Designing a minibinder against a DUF6197 family protein

The target is a DUF6197 family protein from Nonomuraea.

Target sequence: MITDTTDLTLTPAAAALAVADLIERQGLARDHYYDRDHPLPPRQAPLCLLGAIAAVCGYPPDAWAYDADARTPSWRLALDTADALIDWLALDHDEAYTESLGRWSDERDATTVAAELRDFATGVLSS

Starting binder sequence: SFFGLSPEELSAIIMKALNTIDFTEKQIKAILKMLEEAGIDEKELEKVRQAANKKIKEIADEEEAAAAQ

Modelled complex:
């Protein structure tokens, strides 16, 4: 029997809430998908926003740098979540994720990023 | 470099093409393979991969919508 190897977060709003909790627990990394000097494995280290999105979807934090399978439902959720946040924040969809969403989070602290993620999720669920 | 272009110039041309041309998934994967074999700067290749993944997701979404009809 094949078990689901991902613990699917079904919507971008749910993913964003999980990401907010994760970065508040572990901290927010900047300029890298995860803190490369941290003594724990990458998923348990401070993560950047993109890295945390990948992690809650069951991927290595640096999956954005590689040719991950865009047809896999869990990776499509990561892409959908990033795209929805880009829309919410009025960022440029024509830029690479690291140049739009990554730069946005690199300029902010963990508390601000987590609050914005929760505002996004609340906005989606209230509409 | 490819065709006398710097890695940055090549990635910019490819990024613009991905944003404006309706490539097939097979064509997108061929473009990525070409860039990998050319040894393009890894930072530039990351950008193209992100754009390519976004386009492949859009293709998958369209196929699922059509199949649901």
């Amino acid at each position: 029997m094949i078990t689901d190897t991902t613990d699917l977060t079904l919507t971008p709003a749910a993913a964003a809430l999980a990401v907010a909790d994760l970065i508040e627990r572990q901290g927010l990394a900047r300029d890298h998908y995860y803190d490369r000097d941290h003594p724990l494995p990458p998923r348990q280290a401070p993560l950047c926003l993109l890295g945390a999105i990948a992690a809650v979807c069951g991927y290595p934090p640096d999956a954005w740098a590689y040719d991950a399978d865009a047809r896999t439902p869990s990776w499509r959720l990561a892409l959908d979540t990033a795209d929805a946040l880009i829309d919410w924040l009025a960022l440029d969809h024509d830029e690479a994720y690291t140049e739009s969403l990554g730069r946005w989070s690199d300029e902010r602290d963990a508390t601000t990023v987590a609050a914005e993620l929760r505002d996004f999720a609340t906005g989606v669920l209230s509409s | 470099s490819f065709f006398g272009l710097s890695p940055e110039e090549l990635s910019a041309i490819i990024m613009k093409a991905l944003n404006t041309i309706d490539f097939t998934e097979k064509q997108i994967k061929a473009i990525l393979k070409m860039l990998e074999e050319a040894g393009i700067d890894e930072k530039e290749l990351e950008k193209v991969r992100q754009a390519a993944n976004k386009k492949i997701k859009e293709i998958a979404d369209e196929e699922e919508a059509a199949a649901a009809q």

Every structure here is a computer model, and every effect on binding is predicted from those models rather than measured.

The binder's L32, in helix 2, only grazes target D67. How does L32M fare against the starting design? It is predicted to fare about equally, so the starting design stays. M32 makes no lasting contact, and binder N53 stops packing against target L79. Position 32 probably lies too near the edge of the interface for this mild change to matter.

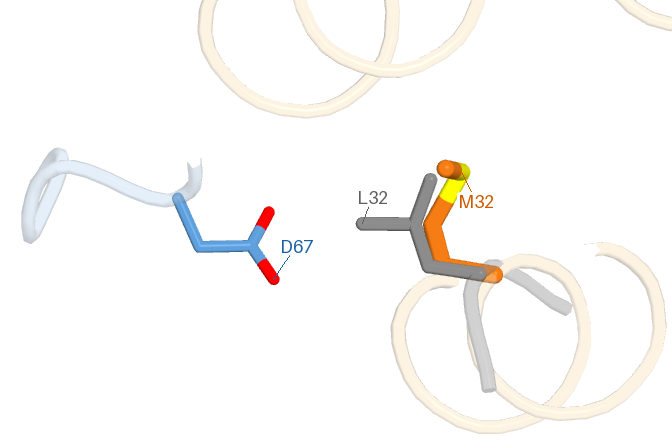
L32M beside target D67, with the old side chain in gray, the new one in orange and target residues in blue. The close-ups each come from a single predicted structure, whose polar contacts are dashed; some don't hold up in repeat predictions, and the text doesn't count them.

In helix 3, binder E63 forms a salt bridge with target R71. Is the E63Q variant a stronger binder? No, it is predicted to be far weaker. It cannot be placed reliably on the target. Glutamine keeps roughly the shape of glutamate without the charge, which suggests that the attraction to R71 matters.

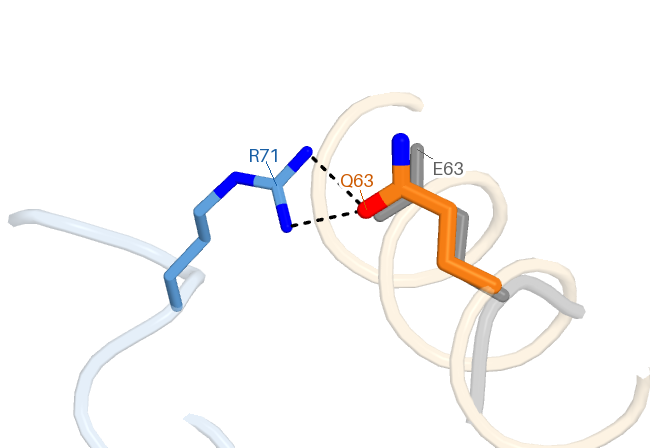
E63Q with target R71.

Binder L32 brushes target D67, E46 hydrogen-bonds to target Y33 and rests on A65, and E63 pairs with target R71. Does combining L32I, E46L and E63Q improve or worsen binding? It worsens predicted binding, and the variant's position on the target is uncertain. Losing the charge at 63 may be enough to explain this, though the other changes cannot be judged separately.

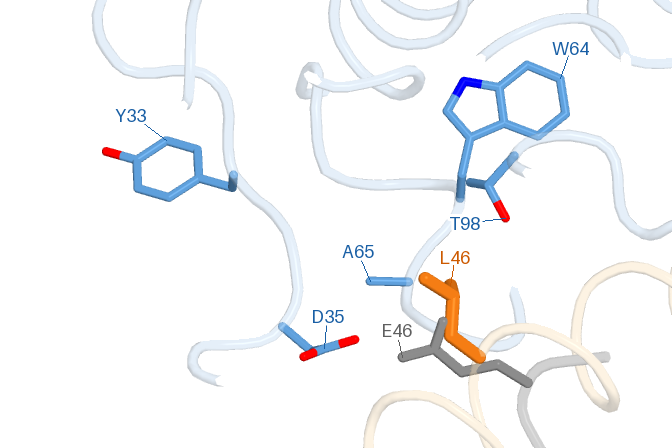
E46L with target Y33, W64, A65 and T98.

Binder E46 touches target Y33 and A65, and N53 lies against target L79. Binder K54 forms a salt bridge with target D83, hydrogen-bonds to H93 and leans on Y97. What do E46K, N53S and K54L together do to complex formation? It is predicted to be strongly disfavored. No dependable arrangement emerges. Leucine cannot replace lysine's polar contacts, but the reversed charge at 46 or the shorter side chain at 53 could also contribute.

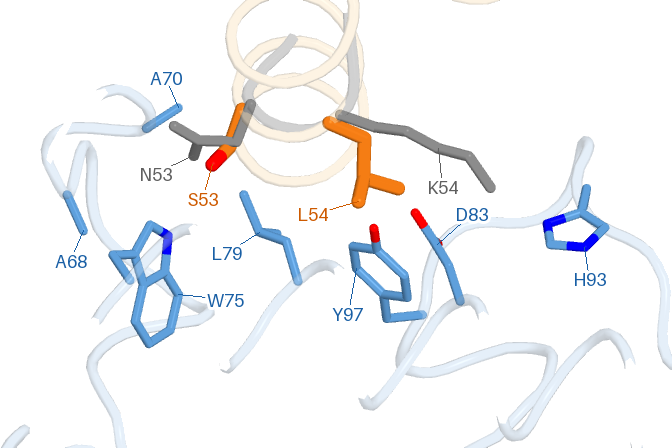
N53S and K54L laid onto the earlier design's pose, with target L79, D83, H93 and Y97.

Binder K54 sits among target D83, H93 and Y97. How does K54R compare with the best design so far, still the starting one? It is predicted to fare far better, and the change is carried forward. R54 keeps the salt bridge to target D83, hydrogen-bonds to Y97 and to the backbones of H93 and E95, and packs against H93 and Y97. Arginine's broad, flat, charged end probably suits a site offering an acid, backbone oxygens and aromatic rings together.

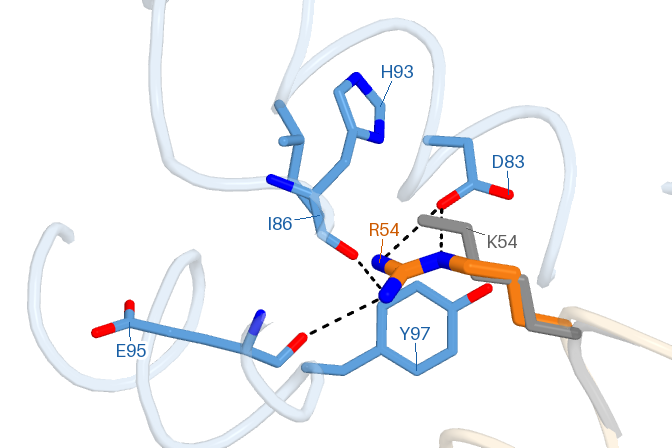
K54R with target D83, H93, E95 and Y97.

Binder E46 contacts target Y33 and A65, A51 has no regular partner, and D61 pairs with target R76 near the like-charged D80. Do E46T, A51V and D61E make a stronger binder? Yes, the variant is predicted to be stronger, and all three changes are kept. T46 rests on target A65 without the hydrogen bond to Y33, V51 reaches target A96, and E61 has the same charged neighbors as before.

Elsewhere, binder R49 and R54 gain packing against target D67 and D83, respectively. Binder M15 leaves target A96, Q50 loses a hydrogen bond to target Y33, and R54 stops packing against target H93. The added nonpolar contact at 51 may help, but no single change can take the credit.

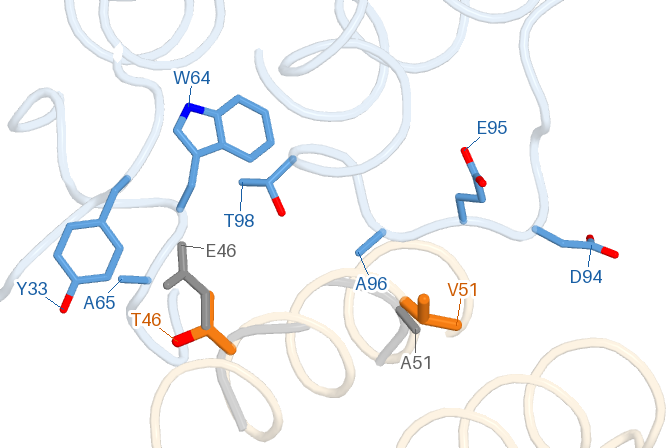
E46T and A51V with target Y33, A65 and A96.

Binder E61 and E64 form salt bridges with target R76, as E63 does with target R71. Do E61K, E63Y and E64R improve or worsen binding? They greatly worsen predicted binding, leaving no trustworthy model of the complex. The likely reason is that these acids give way to neutral or positive side chains facing the target's arginines, so attraction turns into repulsion.

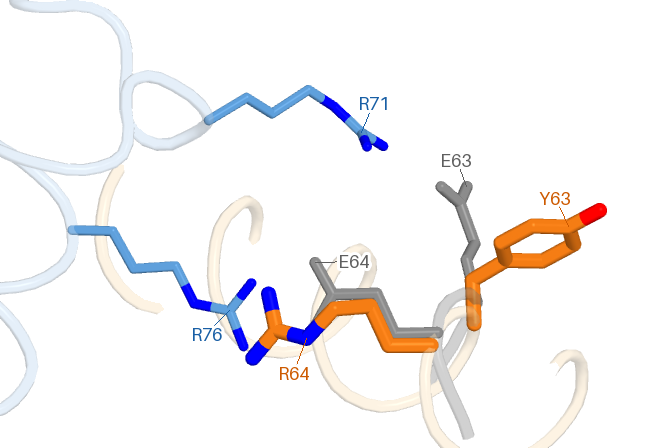
E63Y and E64R laid onto the earlier design's pose, with target R71 and R76.

Binder R49 hydrogen-bonds to the backbone of target A65 and lies against Y66 and D67. Binder N53 touches target L79, and E63 pairs with target R71. How do R49K, N53R and E63M affect complex formation? It is predicted to be heavily disfavored. The placement is too uncertain to read new contacts from. This fits the earlier losses of charge at 63, although the changes at 49 and 53 may add to the cost.

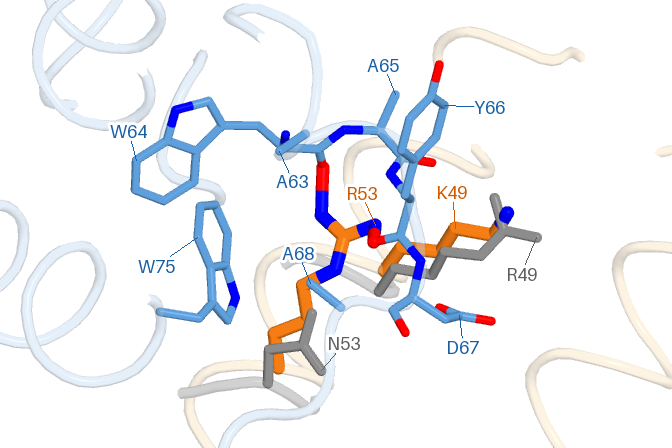
N53R and R49K with target A65, Y66, D67 and W75.

In helix 1, binder N19 touches target D94 and hydrogen-bonds to its backbone. Binder V51 meets target A96, and E61 pairs with target R76. How does a variant with N19M, V51I and E61L fare? It is predicted to fare worse than the best design so far. Each new side chain packs against the same partner, but the hydrogen bond and salt bridge disappear, as does the packing of binder R49 on target D67 and of R54 on target D83. Nonpolar contact seems a poor substitute for those polar interactions.

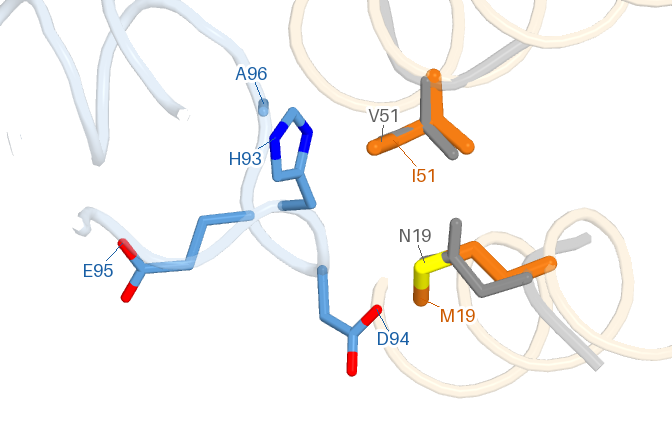
V51I and N19M with target H93, D94, E95 and A96.

Binder I21, in a loop, and E42, in helix 3, have no consistent target contact. Binder K57 forms salt bridges with target D80 and D83 and lies along R76 and L79. Do I21N, E42Q and K57R give a stronger binder? No, it is predicted to be much weaker. N21 and Q42 remain unengaged, while R57 keeps all of lysine's partners, so the contacts do not explain the drop.

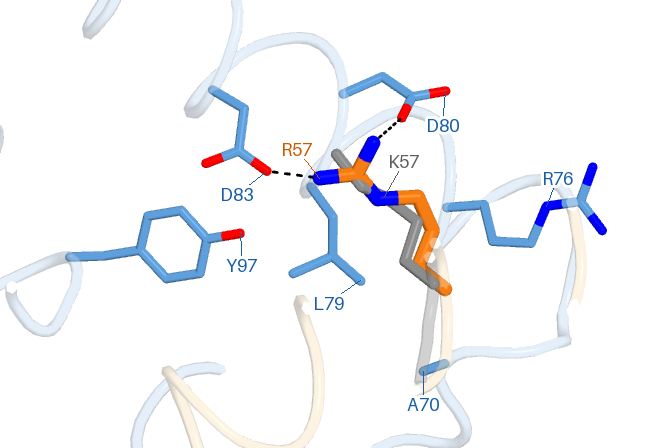
K57R with target R76, L79, D80 and D83.

Does E42Q alone, at a binder position with no stable target partner, improve or worsen binding? Neither; it is predicted to be about neutral and is not kept. Q42 finds no partner either. This points to I21N, K57R or the combination of changes as the cause of the previous loss.

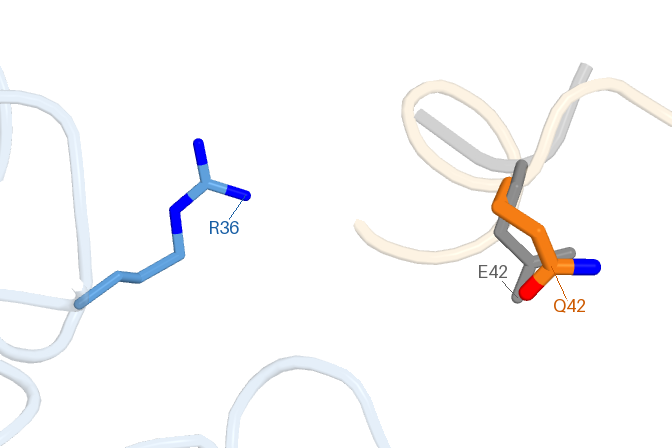
E42Q with target R36.

Binder N53 simply rests against target L79. What does N53Q do to complex formation? It is predicted to be favored, and this variant becomes the best design so far. Q53 still touches target L79, and now hydrogen-bonds to W75 and to the backbones of Y66 and A68. The extra methylene probably brings the amide within reach of partners that asparagine misses.

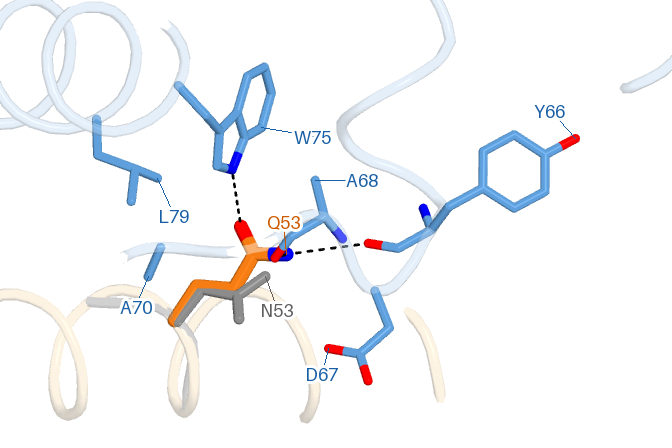
N53Q with target Y66, A68, W75 and L79.

Binder K47 packs against target A96 and E99, K57 pairs with target D80 and D83, and E61 pairs with target R76. How does a variant with K47Q, K57N and E61Q fare? It is predicted to fare far worse. The binder sits differently on the target, and none of the new residues holds a contact. The lost charges may have helped keep helix 3 aligned, though their separate roles are unresolved.

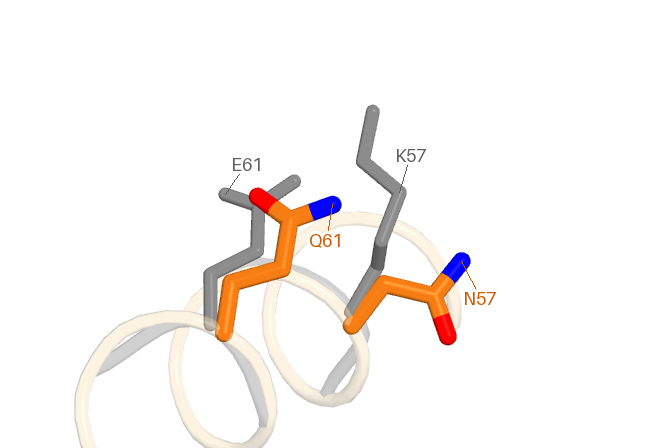
K57N and E61Q with the old binder laid onto the new pose, where no target residue is near enough to draw.

Binder Q50 hydrogen-bonds to target Y33 and T98 and to the backbones of W64, Y97 and T98. Binder R54 engages target D83, H93, E95 and Y97, while A60 touches target R71. Do Q50Y, R54L and A60D make a stronger binder? No, it is expected to be far weaker, and no convincing bound position is found. A bulky ring at 50 and a nonpolar residue at 54 plausibly disrupt the hydrogen bonding, while the part played by A60D is unknown.

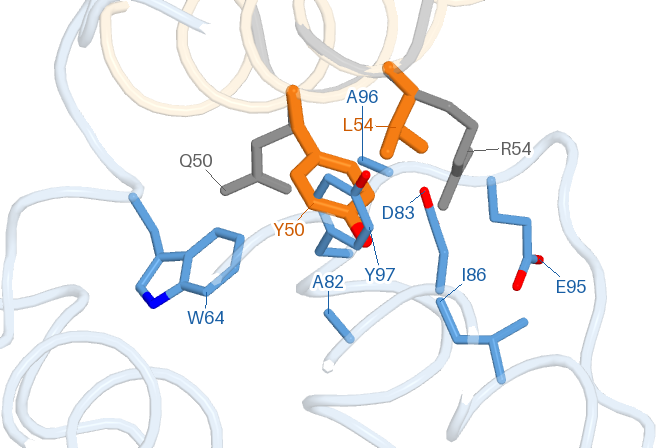
R54L and Q50Y laid onto the earlier design's pose, with target W64, D83, E95 and Y97.

Binder R54 pairs with target D83, packs against D83, H93 and Y97, and reaches the backbones of H93 and E95. Does R54K improve or worsen binding? It worsens predicted binding. K54 keeps the salt bridge, the bond to the target's H93 backbone and the packing against Y97, but loses the rest. As with K54R, arginine's reach and shape appear to add something beyond charge.

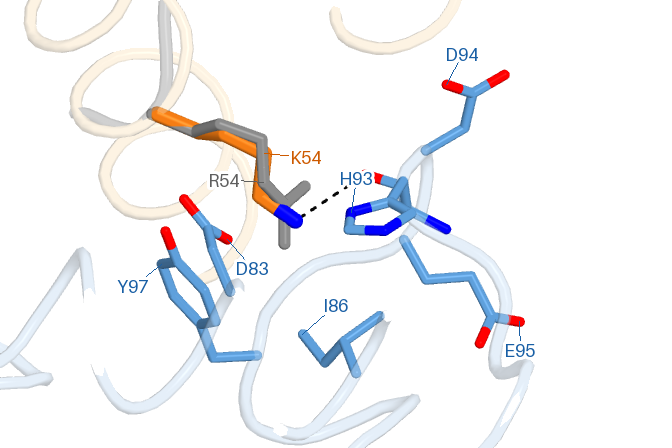
R54K with target D83, H93, E95 and Y97.

Binder Q50 lies against target A96 and Y97 while hydrogen-bonding to Y33, W64, Y97 and T98. How does Q50T affect complex formation? It is predicted to be disfavored, so glutamine stays. T50 keeps only the packing and backbone hydrogen bond with target Y97. Binder R54 loses its salt bridge to target D83 and gains a bond to the D94 backbone, while binder R49 and Q53 gain packing against target A65 and W75, respectively. Threonine is probably too short to span this site.

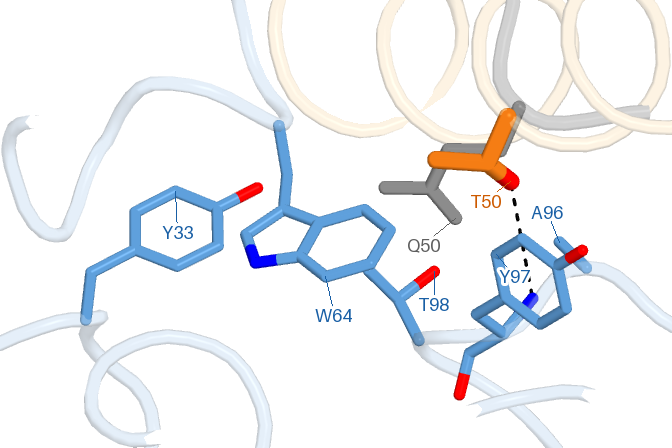
Q50T with target Y33, W64, A96, Y97 and T98.

The best design overall carries E46T, A51V, N53Q, K54R and D61E. It is predicted to bind far better than the start, and its interface is modelled with confidence.

Final binder sequence: SFFGLSPEELSAIIMKALNTIDFTEKQIKAILKMLEEAGIDEKELTKVRQVAQRKIKEIAEEEEAAAAQ

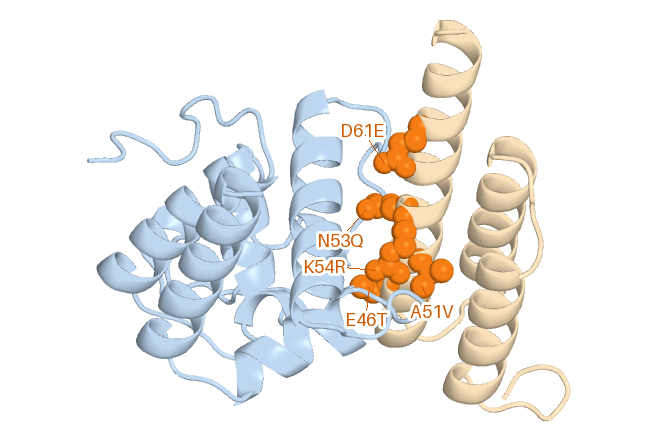
The whole final complex, with the target in pale blue, the binder in pale orange and the side chains that differ from the start as orange spheres.

The predictions favor a binder whose helix 3 carries the interface with long polar side chains. Single changes support glutamine at 50 and 53 and arginine at 54, all reaching the target's backbone, and a negative charge at 63 facing target R71. Less direct evidence, from combined changes, supports lysine at 57 facing target D80 and D83, acids at 61 and 64 facing target R76, and threonine at 46 and valine at 51 against target A65 and A96.

They argue against neutralizing or reversing the charges that face the target's arginines, shortening position 50, and trading polar contacts for nonpolar packing. Even a change that keeps the charge, such as R54K, can cost predicted affinity, while the mild changes tried alone at 32 and 42 offer no gain.